The target is small ribosomal subunit protein uS10 from Candidatus Karelsulcia muelleri: MLNYKIKIKAFDGFVLNISVIQIMNYISKNNIKGNGPIHLPTKKKIYTILRSPHVHKKSREQFKLYIHQRFFFVYNVKYNVLKKIYIPSCVKLEITKIC

The starting binder is a nanobody: QVQLVESGGSLVQPGGSLRLSCAASGRTSNLDTMGWFRQAPGKEREFVAAINEDGGRTNYADSAKGRFTLSRDNTKNTVYLQMNSLKPDDTAVYYCAAQWFNLTEFLDQYFSYWGQGTQVTVSS

The predicted pose of the binder on its target:
């Protein structure tokens, strides 16, 4: 049994909040000790798309993506228990061992 | 498999004091967070105070700071809310809440266990 950091990321803050609740329910059900949820600053990424030349006019378009993040510390738990956490597929889950 | 039972709710005059208690029973050895919420008629349930295991960290809502004191008796698995300088605005049903996990945010949906509530009325 080891200690882990559970980090979740999503482009949609609402979906991320749903995932936080799902993890809290799982933690409670499995009597897992830990700390959280801890809020990380939202990251902004800007993507520029060039449109194909056409008869009329060229333009640039920019898209902003916001990455919402949360993490939990969990203690004295087996990795196989953490692997069974279910969250929506649009939410990225990262589990990292901590010493 | 955890039960929370509140007691101590009463009618008091403004400026008075009241001590609420919440006893946990069942599988209680690892309740890392215990605290209090309240709900006044026609309002949403709001956070009042929470204490983590060891009794070292307490957190209070702004409305409670300086007037309310939360303490925990680990030998009885019981938390106490000492409420001083009570105001009519403190009138509400007070709910005990608990979680296995050491919470850093105190939203009501993060607590897994709830008592049935105890009525506190502050009225002249």
């Amino acid at each position: 049994m080891l200690n882990y950091k559970i980090k979740i990321k999503a482009f949609d803050g609402f979906v991320l909040n749903i995932s936080v609740i799902q993890i809290m329910n799982y933690i409670s059900k499995n009597n897992i000790k830990g700390n959280g949820p801890i809020h990380l600053p939202t990251k902004k990424k800007i993507y520029t798309i060039l449109r194909s030349p056409h008869v009329h006019k060229k333009s640039r378009e920019q898209f902003k993506l916001y990455i919402h993040q949360r993490f939990f510390f969990v203690y004295n738990v087996k990795y196989n228990v953490l692997k069974k956490i279910y969250i929506p597929s649009c939410v990225k889950l990262e589990i990292t061992k901590i010493c | 498999q955890v039960q929370l039972v509140e007691s101590g709710g009463s009618l008091v005059q403004p400026g008075g004091s009241l001590r609420l208690s919440c006893a946990a029973s069942g599988r209680t050895s690892n309740l890392d967070t215990m605290g209090w919420f309240r709900q006044a008629p026609g309002k949403e349930r709001e956070f009042v105070a929470a204490i983590n295991e060891d009794g070292g960290r307490t957190n209070y809502a702004d409305s409670a700071k300086g007037r309310f004191t939360l303490s925990r008796d680990n030998t009885k698995n019981t938390v106490y809310l000492q409420m001083n300088s009570l105001k009519p605005d403190d009138t509400a049903v007070y709910y005990c809440a608990a979680q296995w996990f050491n919470l850093t945010e105190f939203l009501d949906q993060y607590f897994s266990y709830w008592g049935q509530g105890t009525q506190v009325t502050v009225s002249s």

The site spans a target helix carrying Ile21, Met24 and Ser28, the following loop, and a strand bearing Phe72. The nanobody engages it mainly through CDR3, its third binding loop. Numbering is sequential along each chain.

Every complex here is a computed model, and every binding outcome a prediction. Each candidate is compared with the parent, the best design so far, and only improvements are carried forward.

Q: Would tryptophan in place of Tyr110 improve our nanobody?

A: No, it is a predicted setback. Tyr110, in CDR3, rests against the target's Val20, Ile21 and Pro37. The larger ring may fit this nonpolar patch poorly, but the candidate cannot be placed reliably enough to tell.

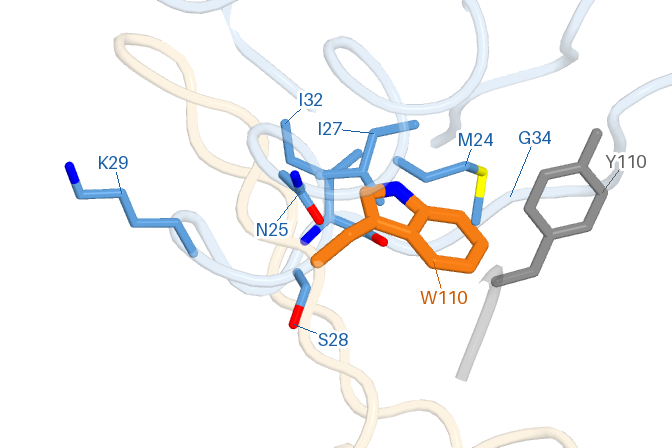
Tryptophan (orange) in place of Tyr110 (gray) is overlaid on the parent's pose, with target residues including Met24 and Ser28 in blue. In every panel, a dashed line is a polar contact in that particular model; the text counts only contacts that most of the models share.

Q: Is binding preserved with glutamine in place of Glu53, methionine in place of Phe101 and threonine in place of Asn102?

A: No, predicted binding is reduced. Glu53, in CDR2, has no steady partner. In CDR3, Phe101 nestles among target residues including Met24, Ile27 and Phe72, while Asn102 hydrogen-bonds to the target loop. The CDR3 mutations are likelier culprits, though the new pose is uncertain.

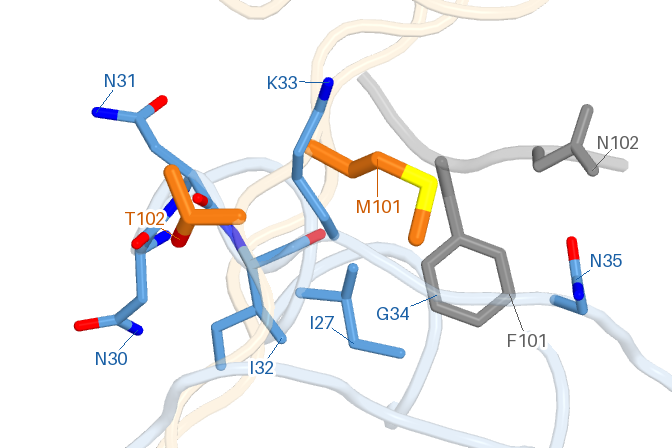
Methionine in place of Phe101 and threonine in place of Asn102 are overlaid on the parent's pose near target Ile27, Gly34 and Asn35.

Q: With alanine in place of Asp32 and valine in place of Tyr110, is binding tightened or loosened?

A: Greatly loosened, by the look of the prediction, with no dependable pose. Alanine cannot keep CDR1's salt bridge to target Lys33, and valine lacks tyrosine's reach. Either loss could matter.

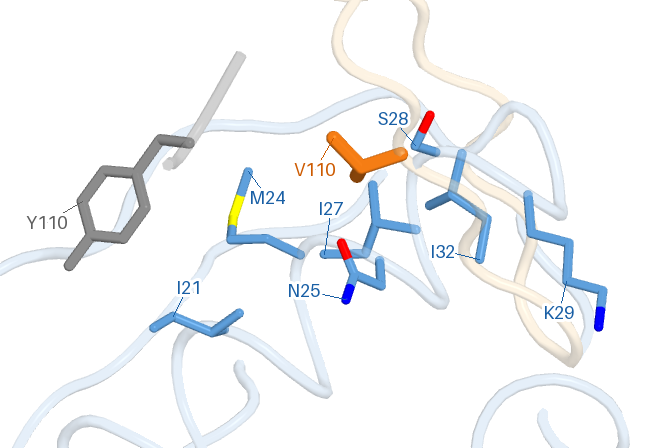
Valine in place of Tyr110 is overlaid on the parent's pose near target Ile21 and Met24.

Q: Would threonine in place of Leu103 improve on the parent?

A: No, it is a large predicted setback. This CDR3 leucine leans on target Met24, and a shorter, polar side chain probably covers methionine poorly. No trustworthy pose emerges.

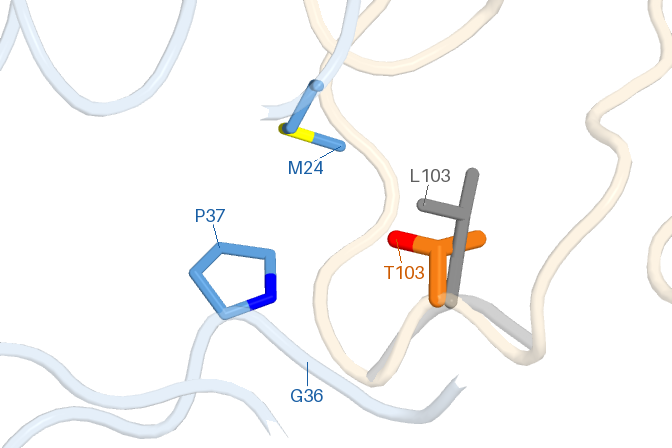
Threonine in place of Leu103 appears with target Met24, Gly36 and Pro37.

Q: Is binding preserved with aspartate in place of Glu105?

A: Preserved and improved, in the model. The CDR3 glutamate only grazes target Pro37 and His39, whereas aspartate sits against the proline and hydrogen-bonds to the histidine. The shorter chain seems to position its carboxylate better here. This becomes the parent.

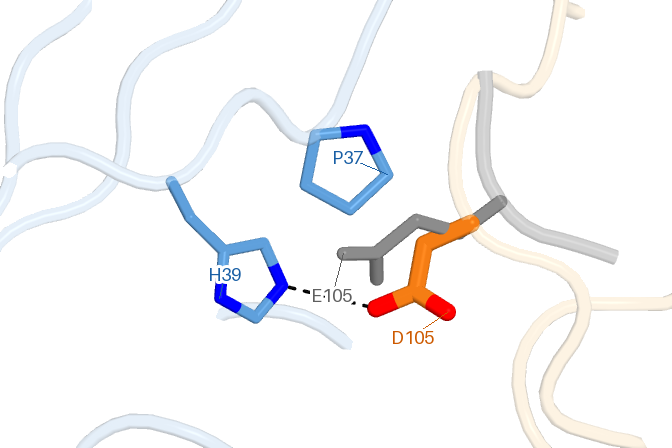
Aspartate in place of Glu105 appears with target Pro37 and His39.

Q: Does threonine alone in place of Asn102 tighten or loosen binding?

A: It loosens predicted binding sharply. Asn102 pairs its backbone with target Gly34 and Gly36 and hydrogen-bonds to Asn35 between them. Branched threonine may disturb that arrangement in this parent, though its own contacts are unresolved.

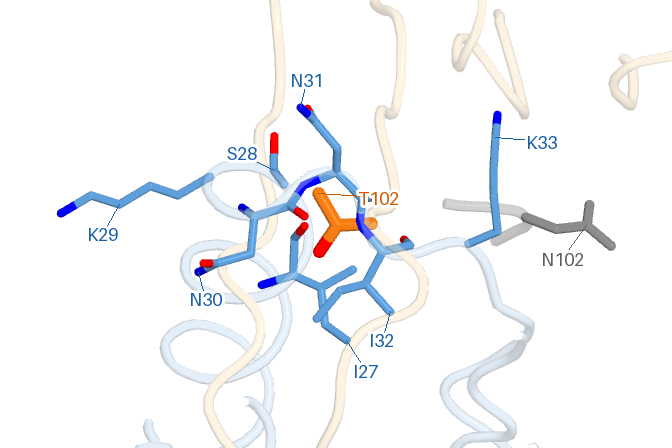
Threonine in place of Asn102 is overlaid on the parent's pose beside target Ile27 through Lys33.

Q: Would we gain from asparagine in place of Trp100 and glutamate in place of Asp108?

A: Yes, an improvement is predicted. Trp100 lies against target Ser28 and Asn31, while asparagine hydrogen-bonds to both, reaching the serine's backbone. A small amide plausibly suits this polar spot, and CDR3 position 108 has no steady contact either way, but neither mutation is tested alone. Both are kept, although binder Asp105 stops packing against target Pro37.

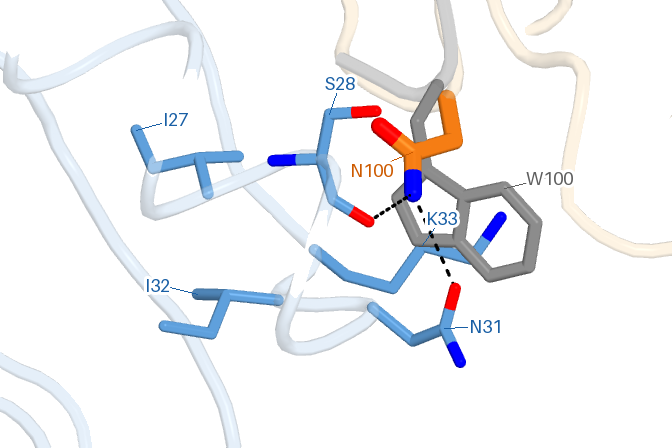
Asparagine in place of Trp100 appears with target Ser28 and Asn31.

Q: Is binding preserved with tyrosine in place of Phe106?

A: Yes, predicted binding is essentially preserved. Neither ring at this CDR3 position steadily touches the target. Some contact with target Lys33 and Asn35 disappears elsewhere, at no evident cost. The parent stays.

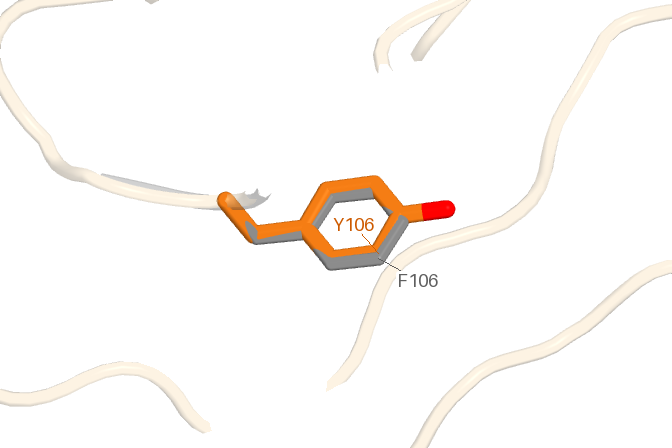
Tyrosine in place of Phe106 appears with no target residue close enough to draw.

Q: With phenylalanine in place of Tyr110, is binding tightened or loosened?

A: Seemingly neither, as modelled. Phenylalanine keeps contact with target Val20 and Pro37 and adds Ile21 and Met24, suggesting the hydroxyl is dispensable. Binder Asp105 regains target Pro37, while binder Asn100 loses its bond to target Ser28. Tyrosine remains.

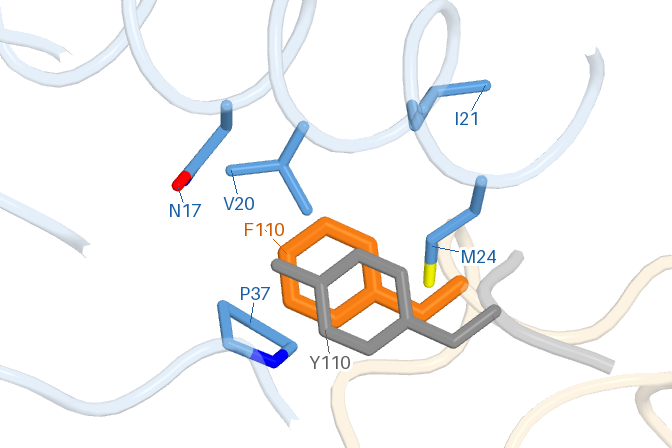
Phenylalanine in place of Tyr110 appears with target Val20, Ile21, Met24 and Pro37.

Q: Would tryptophan in place of Asn30, threonine in place of Leu103 and serine in place of Thr104 improve our nanobody?

A: No, the predicted setback is large, and the pose unresolved. In the parent, CDR1's Asn30 holds target Lys33, and CDR3's Thr104 bonds to the target backbone at Gly36 and Pro37. Those contacts may suffer, though the Leu103 mutation, damaging alone earlier, could suffice.

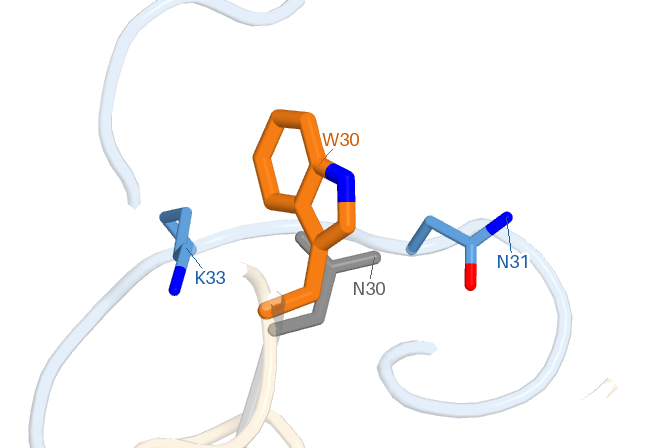
Tryptophan in place of Asn30 appears with target Asn31 and Lys33.

Q: Is binding preserved with alanine in place of Ser112?

A: Preserved and improved, the prediction says. Both residues, late in CDR3, merely brush target Ser28, so the contacts do not explain the gain. Alanine is carried forward.

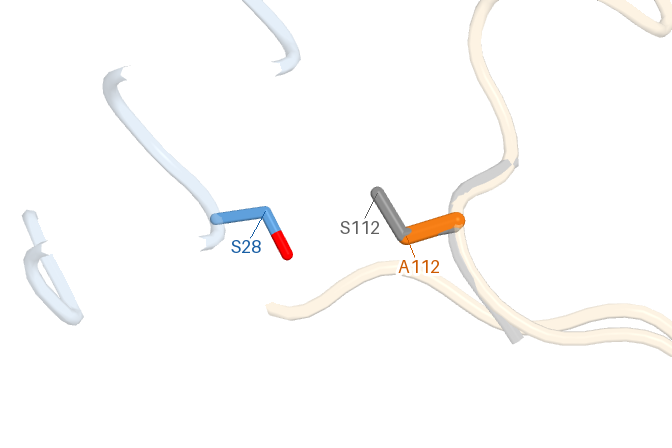
Alanine in place of Ser112 appears with target Ser28.

Q: With glutamate in place of Asp54 and methionine in place of Phe101, is binding tightened or loosened?

A: Loosened, by the look of the model. Either acid in CDR2 only skims target Asn35. Methionine occupies phenylalanine's site but loses target Lys33 and Val74, suggesting a flat ring fills it better. New hydrogen bonds elsewhere to target Ser28 do not compensate.

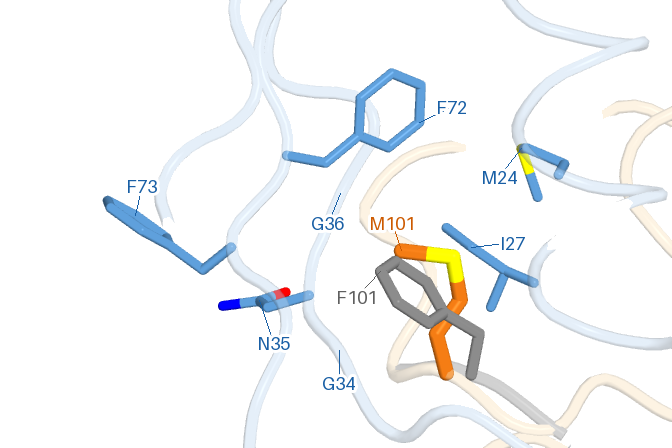
Methionine in place of Phe101 appears with target Met24, Ile27 and Phe72.

Q: Would we gain from alanine in place of Asp32, tyrosine in place of Thr104 and glutamate in place of Gln109?

A: Yes, it is a predicted improvement. Alanine gives up the salt bridge to target Lys33, but binder Glu53 takes it over. Tyrosine drops threonine's hydrogen bonds and lies against target Gly36 and Ile38, while binder residue 109 stays against target Ile21. Binder Leu103 loses its packing with target Met24. No mutation can be credited separately, and all three are kept.

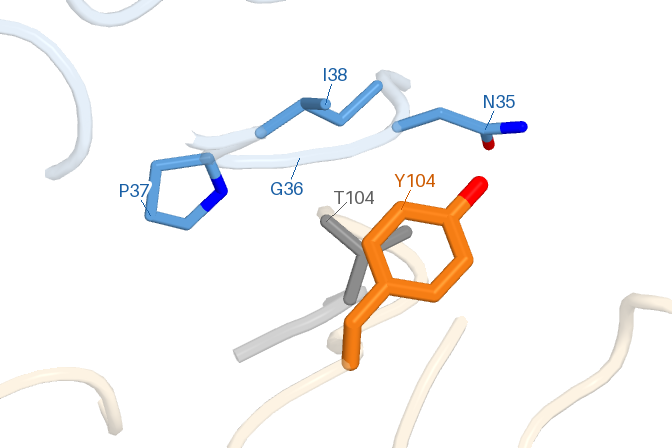
Tyrosine in place of Thr104 appears with target Asn35 through Ile38.

Q: Is binding preserved with proline in place of Asn30, glutamate in place of Asn100, aspartate in place of Phe101 and phenylalanine in place of Tyr104?

A: No, predicted binding is greatly reduced, and no reliable pose remains. Both parent asparagines hydrogen-bond to the target loop's backbone, and Tyr104 covers target Ile38. Putting a charge into Phe101's hydrophobic site is probably costly, though any of the four may contribute.

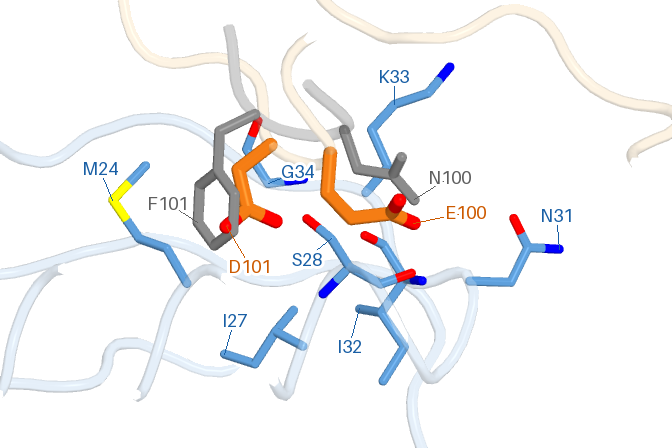
Aspartate in place of Phe101 and glutamate in place of Asn100 are overlaid on the parent's pose near target Met24, Ile27 and Ser28.

Q: With leucine in place of Glu53, threonine in place of Asn102, glutamate in place of Asp105 and tyrosine in place of Phe106, is binding tightened or loosened?

A: Tightened, judging by the model. Leucine abandons target Lys33, and binder Asp54 assumes the salt bridge. Thr102 keeps the backbone pairing, while the hydrogen bond to target Asn35 passes to binder Tyr104, perhaps explaining why threonine is now tolerated. Asp105 scarcely reaches target His39 in this parent, whereas glutamate bonds to it. Tyr106 finds no steady partner. All four are kept.

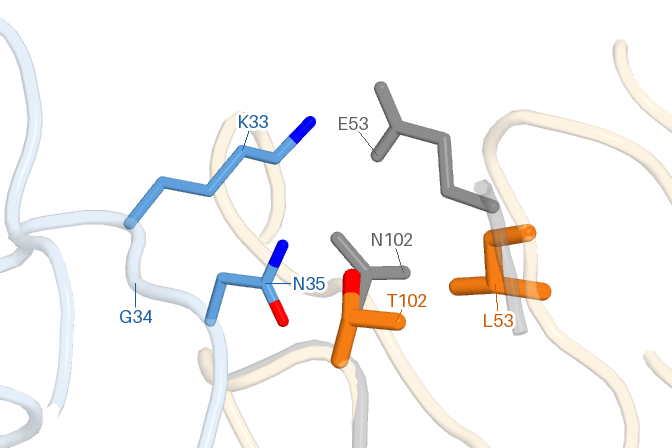
Threonine in place of Asn102 and leucine in place of Glu53 appear with target Lys33, Gly34 and Asn35.

Q: Would tryptophan in place of Phe101 and isoleucine in place of Tyr110 improve on the parent?

A: No, it is a large predicted setback. Tryptophan touches more of the target loop, but the pose shifts, and binder Arg27 and Asn30 lose their hold on target Asn31 and Lys33. Isoleucine also loses target Ile21. Excess bulk at 101, the missing ring at 110, or both may be responsible.

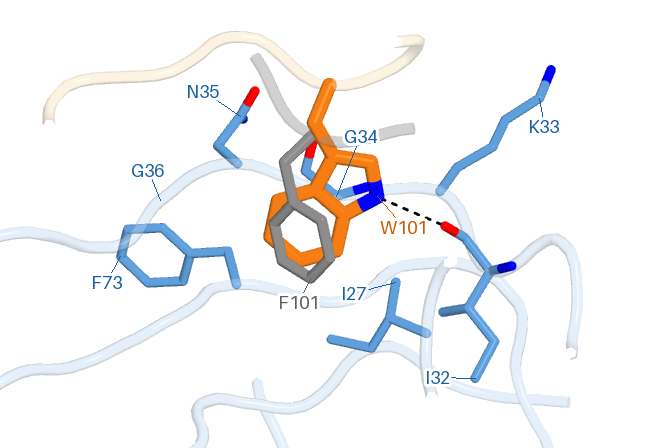
Tryptophan in place of Phe101 appears with target Ile27 and Ile32 through Gly36.

The best design overall is the fifteenth candidate, predicted to bind far better than the start: QVQLVESGGSLVQPGGSLRLSCAASGRTSNLATMGWFRQAPGKEREFVAAINLDGGRTNYADSAKGRFTLSRDNTKNTVYLQMNSLKPDDTAVYYCAAQNFTLYEYLEEYFAYWGQGTQVTVSS

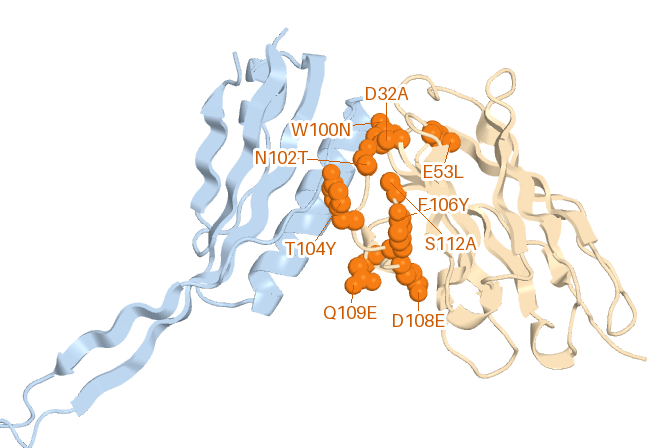
The final complex shows the target in pale blue and the binder in pale orange, with side chains changed from the start as orange spheres.

What, then, does this target want? The predictions favor phenylalanine at binder position 101, against target Met24, Ile27, Phe72 and Val74, and tyrosine or phenylalanine at binder position 110, over target Ile21 and Pro37. They favor keeping binder Leu103 and pairing the backbone at 102 with target Gly34 and Gly36. Alanine at binder position 112 helps, while Asn100 and Tyr104 belong to successful combinations.

The favored polar contacts depend on context: an acid that can reach target Lys33, whether from binder position 32, 53 or 54, and another at 105 for target His39. The predictions discourage tryptophan at binder position 110, threonine at 103, and threonine at 102 without supporting mutations. Every candidate replacing Phe101 also fares worse, though always with other mutations alongside.